# Fitting a helical minibinder to a DUF35 domain

How does a small helical protein hold on to a surface where greasy and charged side chains lie side by side? The site on this target, a DUF35 domain-containing protein from Burkholderiales, consists mostly of strands and loops, with valines, leucines and an isoleucine set among glutamates. Covering nonpolar groups is generally favorable, but taking water away from a charge is costly unless a partner replaces it.

Target sequence: MNEPSQVMTLLLALCARCGGHTFPAGTYGCRVCGAPAQQLRPVACEAATLRNAVTVHSELAPGLPVPCVIGEVELAPGLIEEALIDVASEAQLTLGMSLRPVCGNDAAGKPLWRFVPAGAAR

Starting binder, 73 residues: GEEERRRRVERLIERYAEEFKRRYNSEKIGIVAKFVFKQQLLDIEDEEEAEEIIERIIERLKEYVKEYRRRNQ

Co-folded model of the target and the binder:
């Protein structure tokens, strides 16, 4: 059995000019100061902060678990993204808590990043 | 083009209006809409066009919620 040779890591782009973060990491310029791609380097996003959460009770997209929790997560200061939070309910969440990214697949087998409470088992 | 984009926006709003109108406050409308419609609009290669469509959808859904709440005072 061959083990995958690469580890999936959620990447941001860190700007050497201004210190700002951009997502996704493959962008061609800094969204904060406008610096060109040569000023950006990839950095791992190992933690995020929960800003808000909402429970969705309808299958609003094909294959979306119902119910599911969607969070507004801060990946870096001022860099906010919407993402699935892999918890059974919002009752398990506290605004401001630390989350960590987990890579999975959607129903079509495409990579889909989710977030879990930082202390959760892998 | 422009007409096709408008038709997609109207279909998406129509499909989801009842869920958004009854369940979400203004703050949460943005969260859910951005998450859901980014996935449904991945076929639009122009990121600015896709973002514009999503913001238009969010604005329309927020107006639906505001109107619903006024009628149910």
């Amino acid at each position: 059995m061959n083990e995958p040779s690469q580890v999936m890591t959620l990447l941001l782009a860190l700007c050497a000019r201004c210190g700002g973060h951009t997502f996704p990491a493959g962008t061609y310029g800094c969204r904060v100061c406008g610096a060109p791609a040569q000023q950006l380097r990839p950095v791992a996003c190992e933690a995020a902060t929960l800003r808000n959460a909402v429970t969705v009770h309808s299958e609003l997209a094909p294959g979306l678990p119902v119910p599911c929790v969607i969070g507004e997560v801060e990946l870096a200061p001022g860099l906010i993204e919407e993402a699935l939070i892999d918890v059974a309910s919002e009752a398990q969440l506290t605004l401001g808590m630390s989350l960590r990214p987990v890579c999975g697949n959607d129903a079509a087998g495409k990579p889909l990043w989710r977030f879990v409470p930082a202390g959760a088992a892998r | 083009g422009e007409e096709e984009r408008r038709r997609r926006v109207e279909r998406l709003i129509e499909r989801y209006a009842e869920e958004f109108k009854r369940r979400y406050n203004s703050e949460k409308i943005g969260i859910v809409a951005k998450f859901v419609f980014k996935q449904q609009l991945l076929d639009i290669e122009d990121e600015e066009e896709a973002e514009e469509i999503i913001e238009r959808i969010i604005e329309r859904l927020k107006e639906y919620v505001k109107e619903y709440r006024r009628r149910n005072q």

Every structure and binding outcome here comes from computer prediction, and none has been measured in an experiment.

At the start, the binder's second helix lies across the target's strands, while its first helix meets the target loop around H57 to L60. Each step edits the incumbent, the best design so far, and is compared with it. Edits always name binder residues.

## 1. Y16F, K34Q, F35H and Q40N

Binder Y16 touches target L60 and hydrogen-bonds to its backbone, K34 rests against target E82, and Q40 grazes L60. Binder F35 sits among target L64, I70, E82, A83 and L84. What follows from Y16F, K34Q, F35H and Q40N together?

Predicted binding is weaker. F16 loses the hydrogen bond, and H35 reaches only I70 and A83, while Q34 stays against E82. A smaller, more polar ring probably suits this greasy patch less well, though the blame cannot be pinned on one edit.

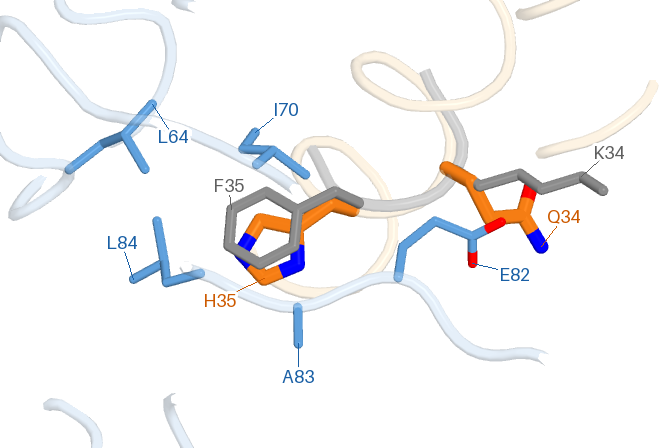
F35H and K34Q near target L64, I70, E82, A83 and L84, with old side chains in gray, new ones in orange and target residues in blue. These views use one predicted model apiece and draw its polar contacts as dashes; the text counts only contacts that most of the models share.

## 2. Y64F

Binder Y64, in the third helix, has no steady contact with the target. Does removing its hydroxyl with Y64F matter?

Predicted binding is essentially unchanged, and the incumbent stays. F64 makes no steady contact either, so the hydroxyl seems to have no role at this interface.

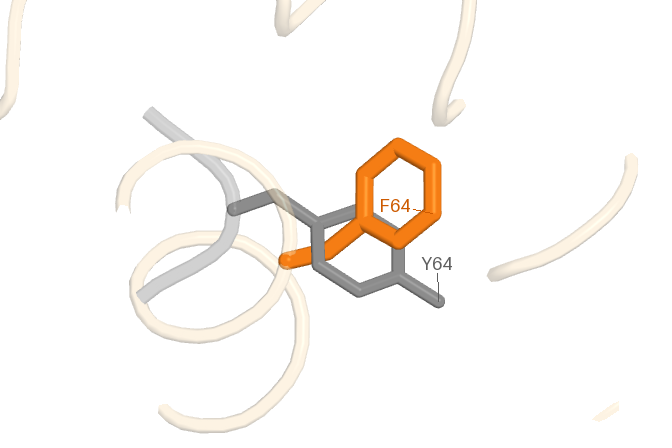
Y64F, with no target residue close enough to be drawn.

## 3. E19K, R23V, V36A and Q39R

Binder E19 hydrogen-bonds to target S58, R23 leans on H57, V36 touches L60, and Q39 brushes A61. How does the design respond to E19K, R23V, V36A and Q39R?

Predicted binding stays about level, and the edits are not kept. V23 and A36 lose their contacts, but K19 hydrogen-bonds to the backbone of target E59, R39 forms a salt bridge with target D106, and binder I31 picks up target I70. Gains may offset losses, or these contacts may simply count for little.

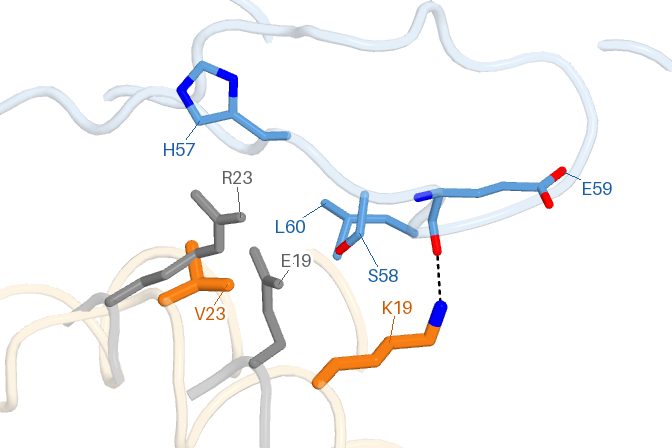
E19K and R23V beside target H57, S58, E59 and L60.

## 4. E52R

Binder E52 lies in the third helix, without a steady target partner. What does reversing its charge with E52R do?

It makes no real difference to predicted binding, so the incumbent stands. R52 finds no partner either. Binder E27 comes close to the like charge of target E72, apparently at little cost.

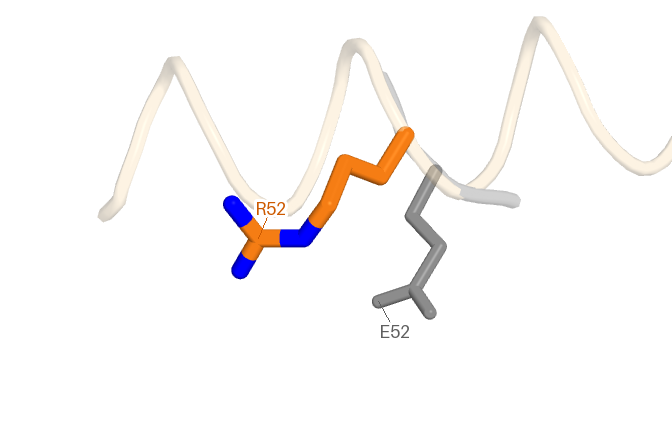
E52R, with no target residue near enough to show.

## 5. Y16I, K28W, I31K and F35K

Binder K28 touches target V54 and hydrogen-bonds to the backbone of A53, while I31 covers N52, V54 and E72. Y16 holds target L60, and F35 occupies its patch. With glutamates nearby, how do Y16I, K28W, I31K and F35K fare?

Predicted binding is much weaker, and the binder can no longer be placed reliably. Lysines at 31 and 35 would bring charge onto largely nonpolar surface, a plausible cause, but the other edits also remove hydrogen-bonding groups.

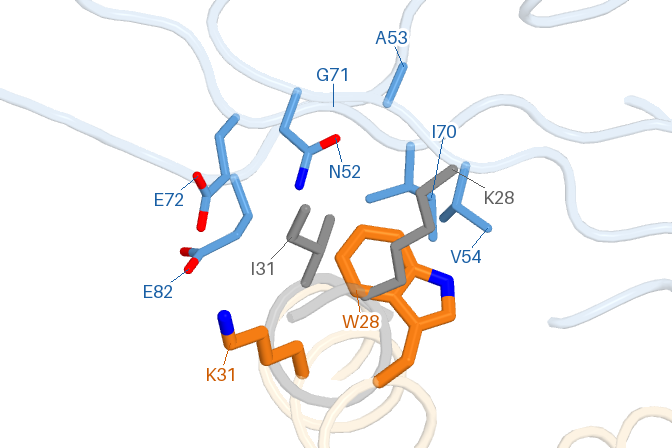
K28W and I31K with target N52, A53, V54, I70, G71, E72 and E82.

## 6. Y16V, F35I, V36W and L42W

Binder Y16 and V36 both touch target L60, F35 lies against I70 and its neighbors, and L42 has no steady contact. What if all the replacements are hydrophobic, as in Y16V, F35I, V36W and L42W?

This set is predicted to impair binding severely, leaving no trustworthy arrangement of the complex. Greasiness alone does not seem to be enough. Isoleucine may not fill the space of a phenyl ring, and tryptophan at 36 may crowd the target loop.

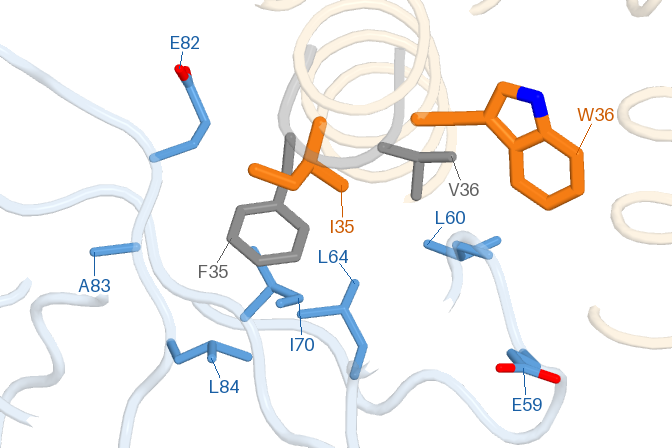
F35I and V36W near target E59, L60, L64, I70, E82, A83 and L84.

## 7. F20Y, E27A, K34L and F35S

Binder F20 only skims target L60, E27 hydrogen-bonds to N52, K34 meets E82, and F35 spans the patch from L64 to L84. Where do F20Y, E27A, K34L and F35S take the design?

Predicted binding falls sharply, and the binder's position becomes uncertain. Serine would leave most of the phenylalanine's space empty, and leucine offers E82 no opposite charge. Either could contribute, as could the lost hydrogen bond.

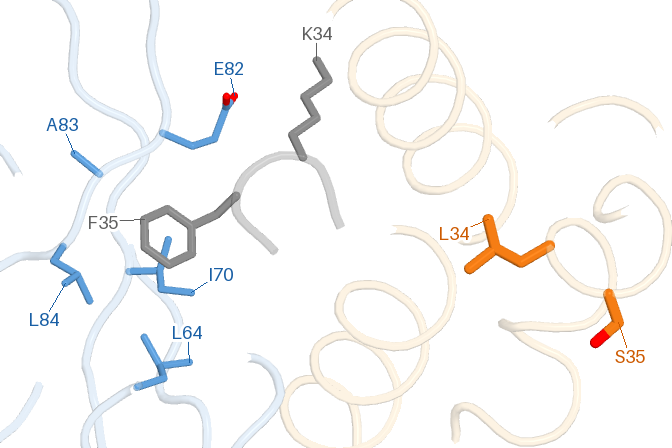
F35S and K34L, with the variant laid onto the earlier design's pose, beside target L64, I70, E82, A83 and L84.

## 8. R15N

Binder R15, in the first helix, makes glancing contact with target E59. What happens when R15N removes the positive charge?

Predicted binding holds about steady, and the edit is set aside. N15 has no lasting target contact. Opposite charges that scarcely meet, and are probably surrounded by water, may contribute very little.

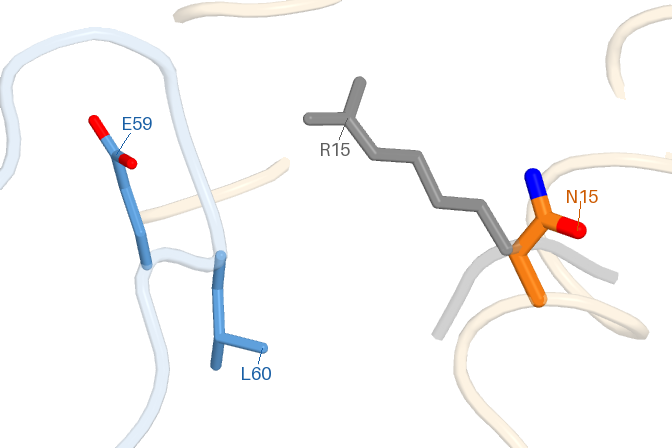
R15N near target E59 and L60.

## 9. E19Y, R23Q, F35N and Q39R

Binder E19 and R23 engage target S58 and H57, Q39 just reaches A61, and F35 covers the nonpolar patch. What comes of E19Y, R23Q, F35N and Q39R?

Predicted binding is reduced, with no dependable placement of the binder. Step 3 tolerated Q39R along with other substitutions at 19 and 23. Suspicion therefore falls on the small, polar asparagine at 35, although this step does not isolate it.

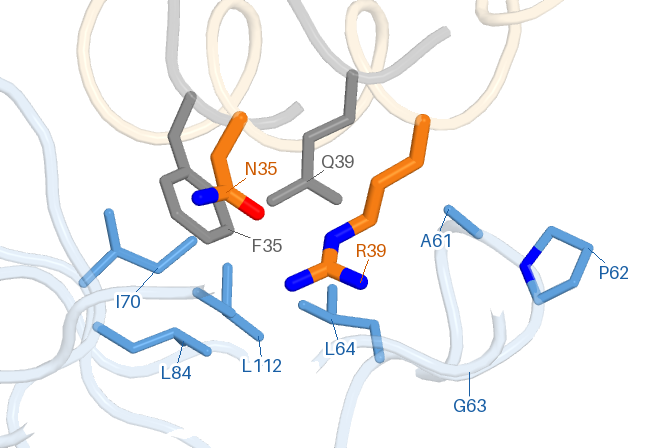
F35N and Q39R with target A61, P62, G63, L64, I70, L84 and L112.

## 10. K34R, L42Y, I44E and Y64F

Binder K34 rests against target E82, while L42, the loop residue I44 and Y64 have no steady target contacts. What is the effect of K34R, L42Y, I44E and Y64F?

Predicted binding is improved, and all four edits enter the new incumbent. R34 still lies against E82, and the other three remain without steady partners, so the contacts do not explain the gain. Arginine's broad charged group may suit the glutamate, or the binder's own fold may benefit. Y64F alone was neutral in step 2.

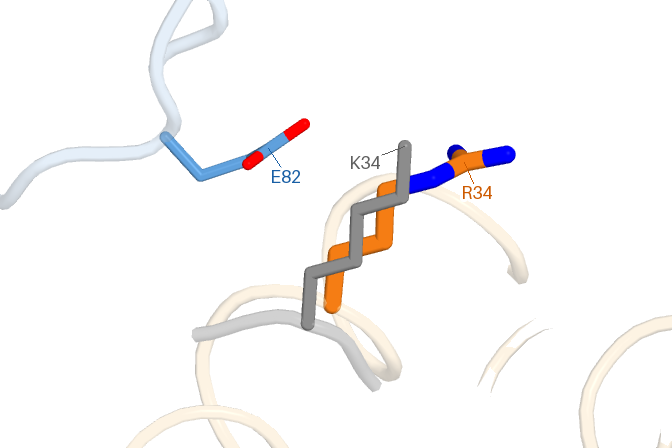
K34R next to target E82.

## 11. V32W

Binder V32, in the second helix, sits against target V54 and V56. How does the much larger side chain of V32W work out?

The edit is predicted to impair binding and is dropped. W32 touches V56 and L60 but gives up V54. The indole is probably too bulky to sit where valine fits against the strand.

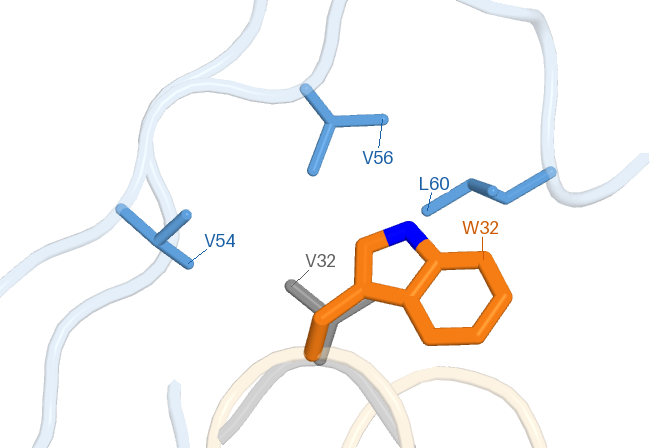
V32W with target V54, V56 and L60.

## 12. F35D

Binder F35 contacts target L64, I70, E82, A83 and L84. What does F35D do with no other edit alongside it?

Predicted binding is far weaker, and no convincing complex emerges. Here position 35 alone is responsible. Aspartate removes the ring and would put a negative charge against nonpolar side chains and beside E82, which likely makes it doubly costly.

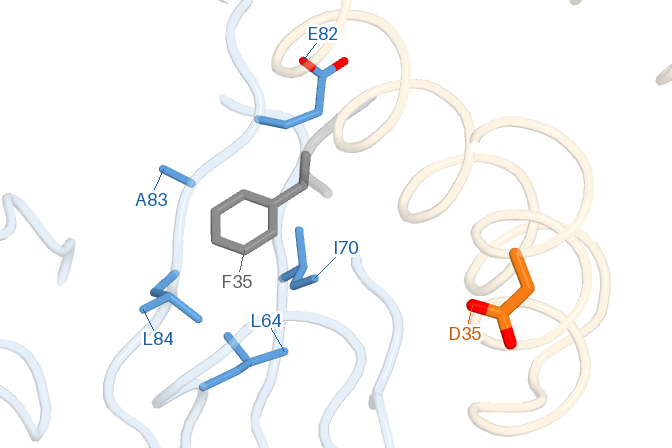
F35D, with the variant laid onto the earlier design's pose, among target L64, I70, E82, A83 and L84.

## 13. R23S, K28L, F35V and K38H

Binder R23 touches target H57, K28 engages A53 and V54, F35 fills its patch, and K38 forms salt bridges with E81 and E82. How does the interface take R23S, K28L, F35V and K38H?

The combination is predicted to impair binding greatly, and the docking becomes unreliable. Valine is nonpolar but much smaller than phenylalanine, and a mostly neutral histidine is a poor substitute for lysine beside glutamates. Their separate costs are unknown.

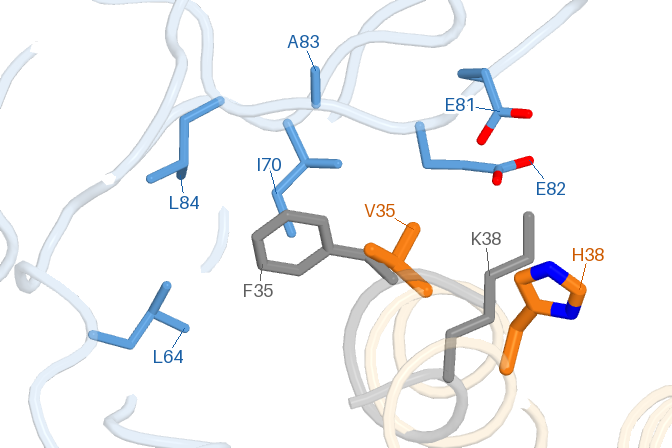
F35V and K38H, with the variant laid onto the earlier design's pose, near target L64, I70, E81, E82, A83 and L84.

## 14. R60A

Binder R60, in the third helix, has no steady contact with the target. What does trimming it to a methyl group with R60A bring?

Predicted binding is far stronger, and this design becomes the incumbent. The binder shifts, and its A60 meets the target's L60. In the first helix, Y16, E19 and R23 lose contacts with target L60, S58 and H57, while E3 and R6 settle against target Y28 and E10 hydrogen-bonds to it. The long, charged arginine may have been obstructing this arrangement, which would explain how a residue without contacts can matter so much.

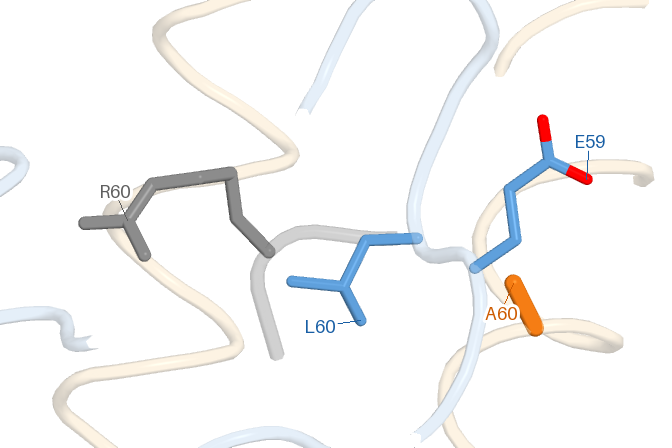
R60A, with the old binder laid onto the new pose, near target E59 and L60.

## 15. Y68D

In the incumbent's pose, binder Y68 of the third helix lies against target V54. What is the result of Y68D?

Predicted binding is greatly reduced, so the tyrosine stays. D68 has no steady contact, and the binder moves, losing target Y28 and recovering the earlier contacts of its Y16 and E19. The ring on V54 probably helps hold the newer pose, a job for which a short carboxylate is ill suited.

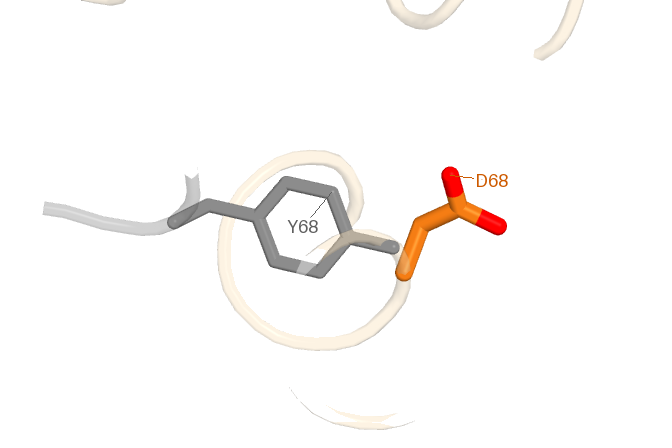
Y68D, with the old binder laid onto the new pose and no target residue close enough to be drawn.

## 16. E3V

Binder E3, near the start of the first helix, touches target Y28. Does E3V change anything?

Predicted binding is much the same, and the incumbent is retained. V3 also touches Y28, which suggests that this contact needs some side-chain surface but not a charge.

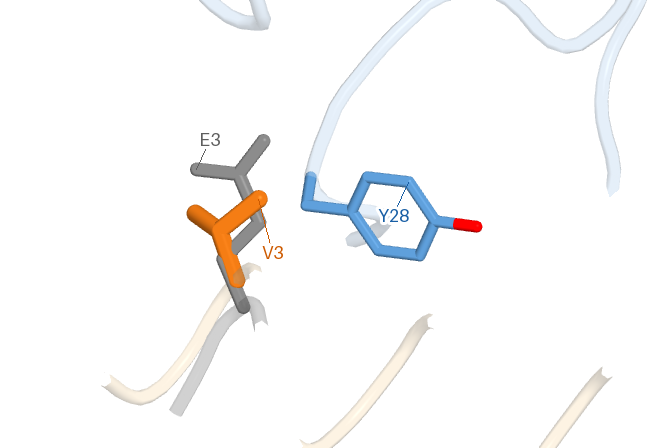
E3V beside target Y28.

## 17. F64R

Binder F64 now rests on target V54 and V56. What happens when F64R exchanges its ring for a long, charged side chain?

A large loss of binding is predicted, and the edit is discarded. R64 has no steady contact, the hold on target Y28 disappears, and binder Y16 and E19 return to their earlier partners. The valines offer nothing to balance a charge. Position 64, out of contact in step 2, appears to support the newer pose.

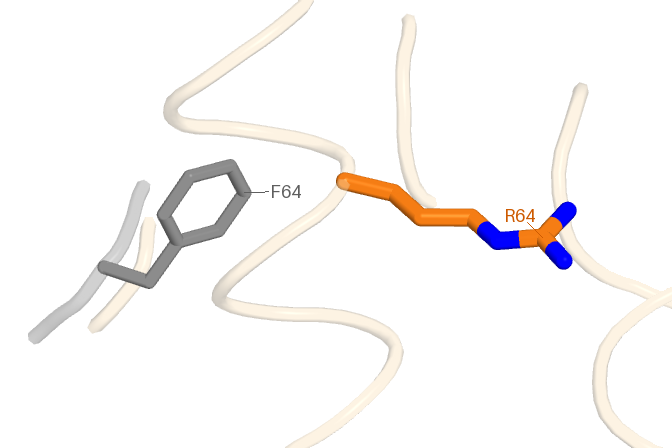
F64R, with the old binder laid onto the new pose and no target residue near enough to show.

## 18. F20L, R22K, E45L and R56E

Binder F20 and R22 in the first helix, E45 in a loop and R56 in the third helix all lack steady target contacts. What do F20L, R22K, E45L and R56E do together?

Predicted binding is much weaker, and the incumbent stays. None of the new residues engages the target, yet the pose shifts: contact with target Y28 is lost, binder Y16 meets target L60, and binder Y24 meets target V54 and the backbone of T55. Direct contacts do not explain this. Altered packing or charge within the binder might.

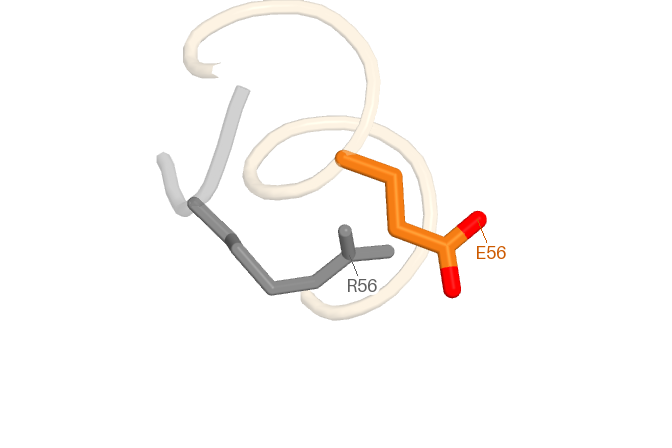
R56E, with the old binder laid onto the new pose and no target residue close enough to be drawn.

## What the predictions favor for this target

The best design is the one from step 14, carrying K34R, L42Y, I44E, R60A and Y64F. Its predicted binding is far stronger than the starting design's, and its interface is modelled with confidence.

Final binder: GEEERRRRVERLIERYAEEFKRRYNSEKIGIVARFVFKQQLYDEEDEEEAEEIIERIIEALKEFVKEYRRRNQ

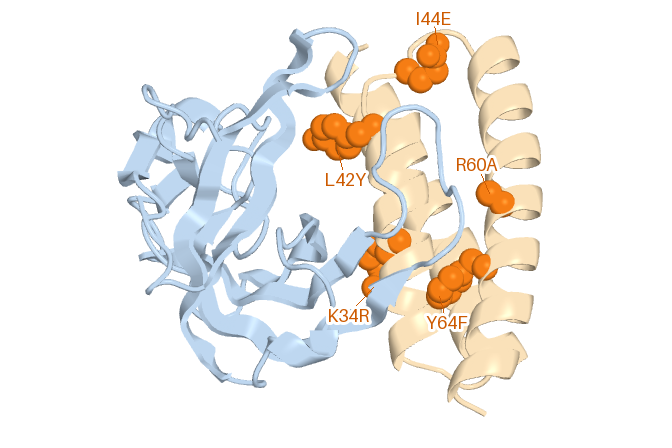
The whole final complex, with the target in pale blue, the binder in pale orange and side chains that differ from the start as orange spheres.

The predictions favor a nonpolar center with closely matched side-chain sizes. Binder position 35 wants phenylalanine against target L64, I70, A83 and L84: every variant that replaced it fared worse, though only aspartate was tested alone. At 32, compact valine is preferred to tryptophan. The third helix is best served by a small residue at 60, facing target L60, and by aromatic rings at 64 and 68 over the target's V54 and V56.

Polar groups belong around this center. In the final model, binder R34 pairs with target E82, K38 with E81 and E82, K28 with E90, and D43 with K110, while the first helix meets target Y28 through E3, R6, R7 and E10. Most of these contacts were not tested individually, and position 3 accepts valine as well.

The predictions argue against aspartate at 35 or 68, arginine at 60 or 64, and extra bulk at 32. They also caution against treating residues outside the interface as free to change, since edits there can alter how the whole binder sits.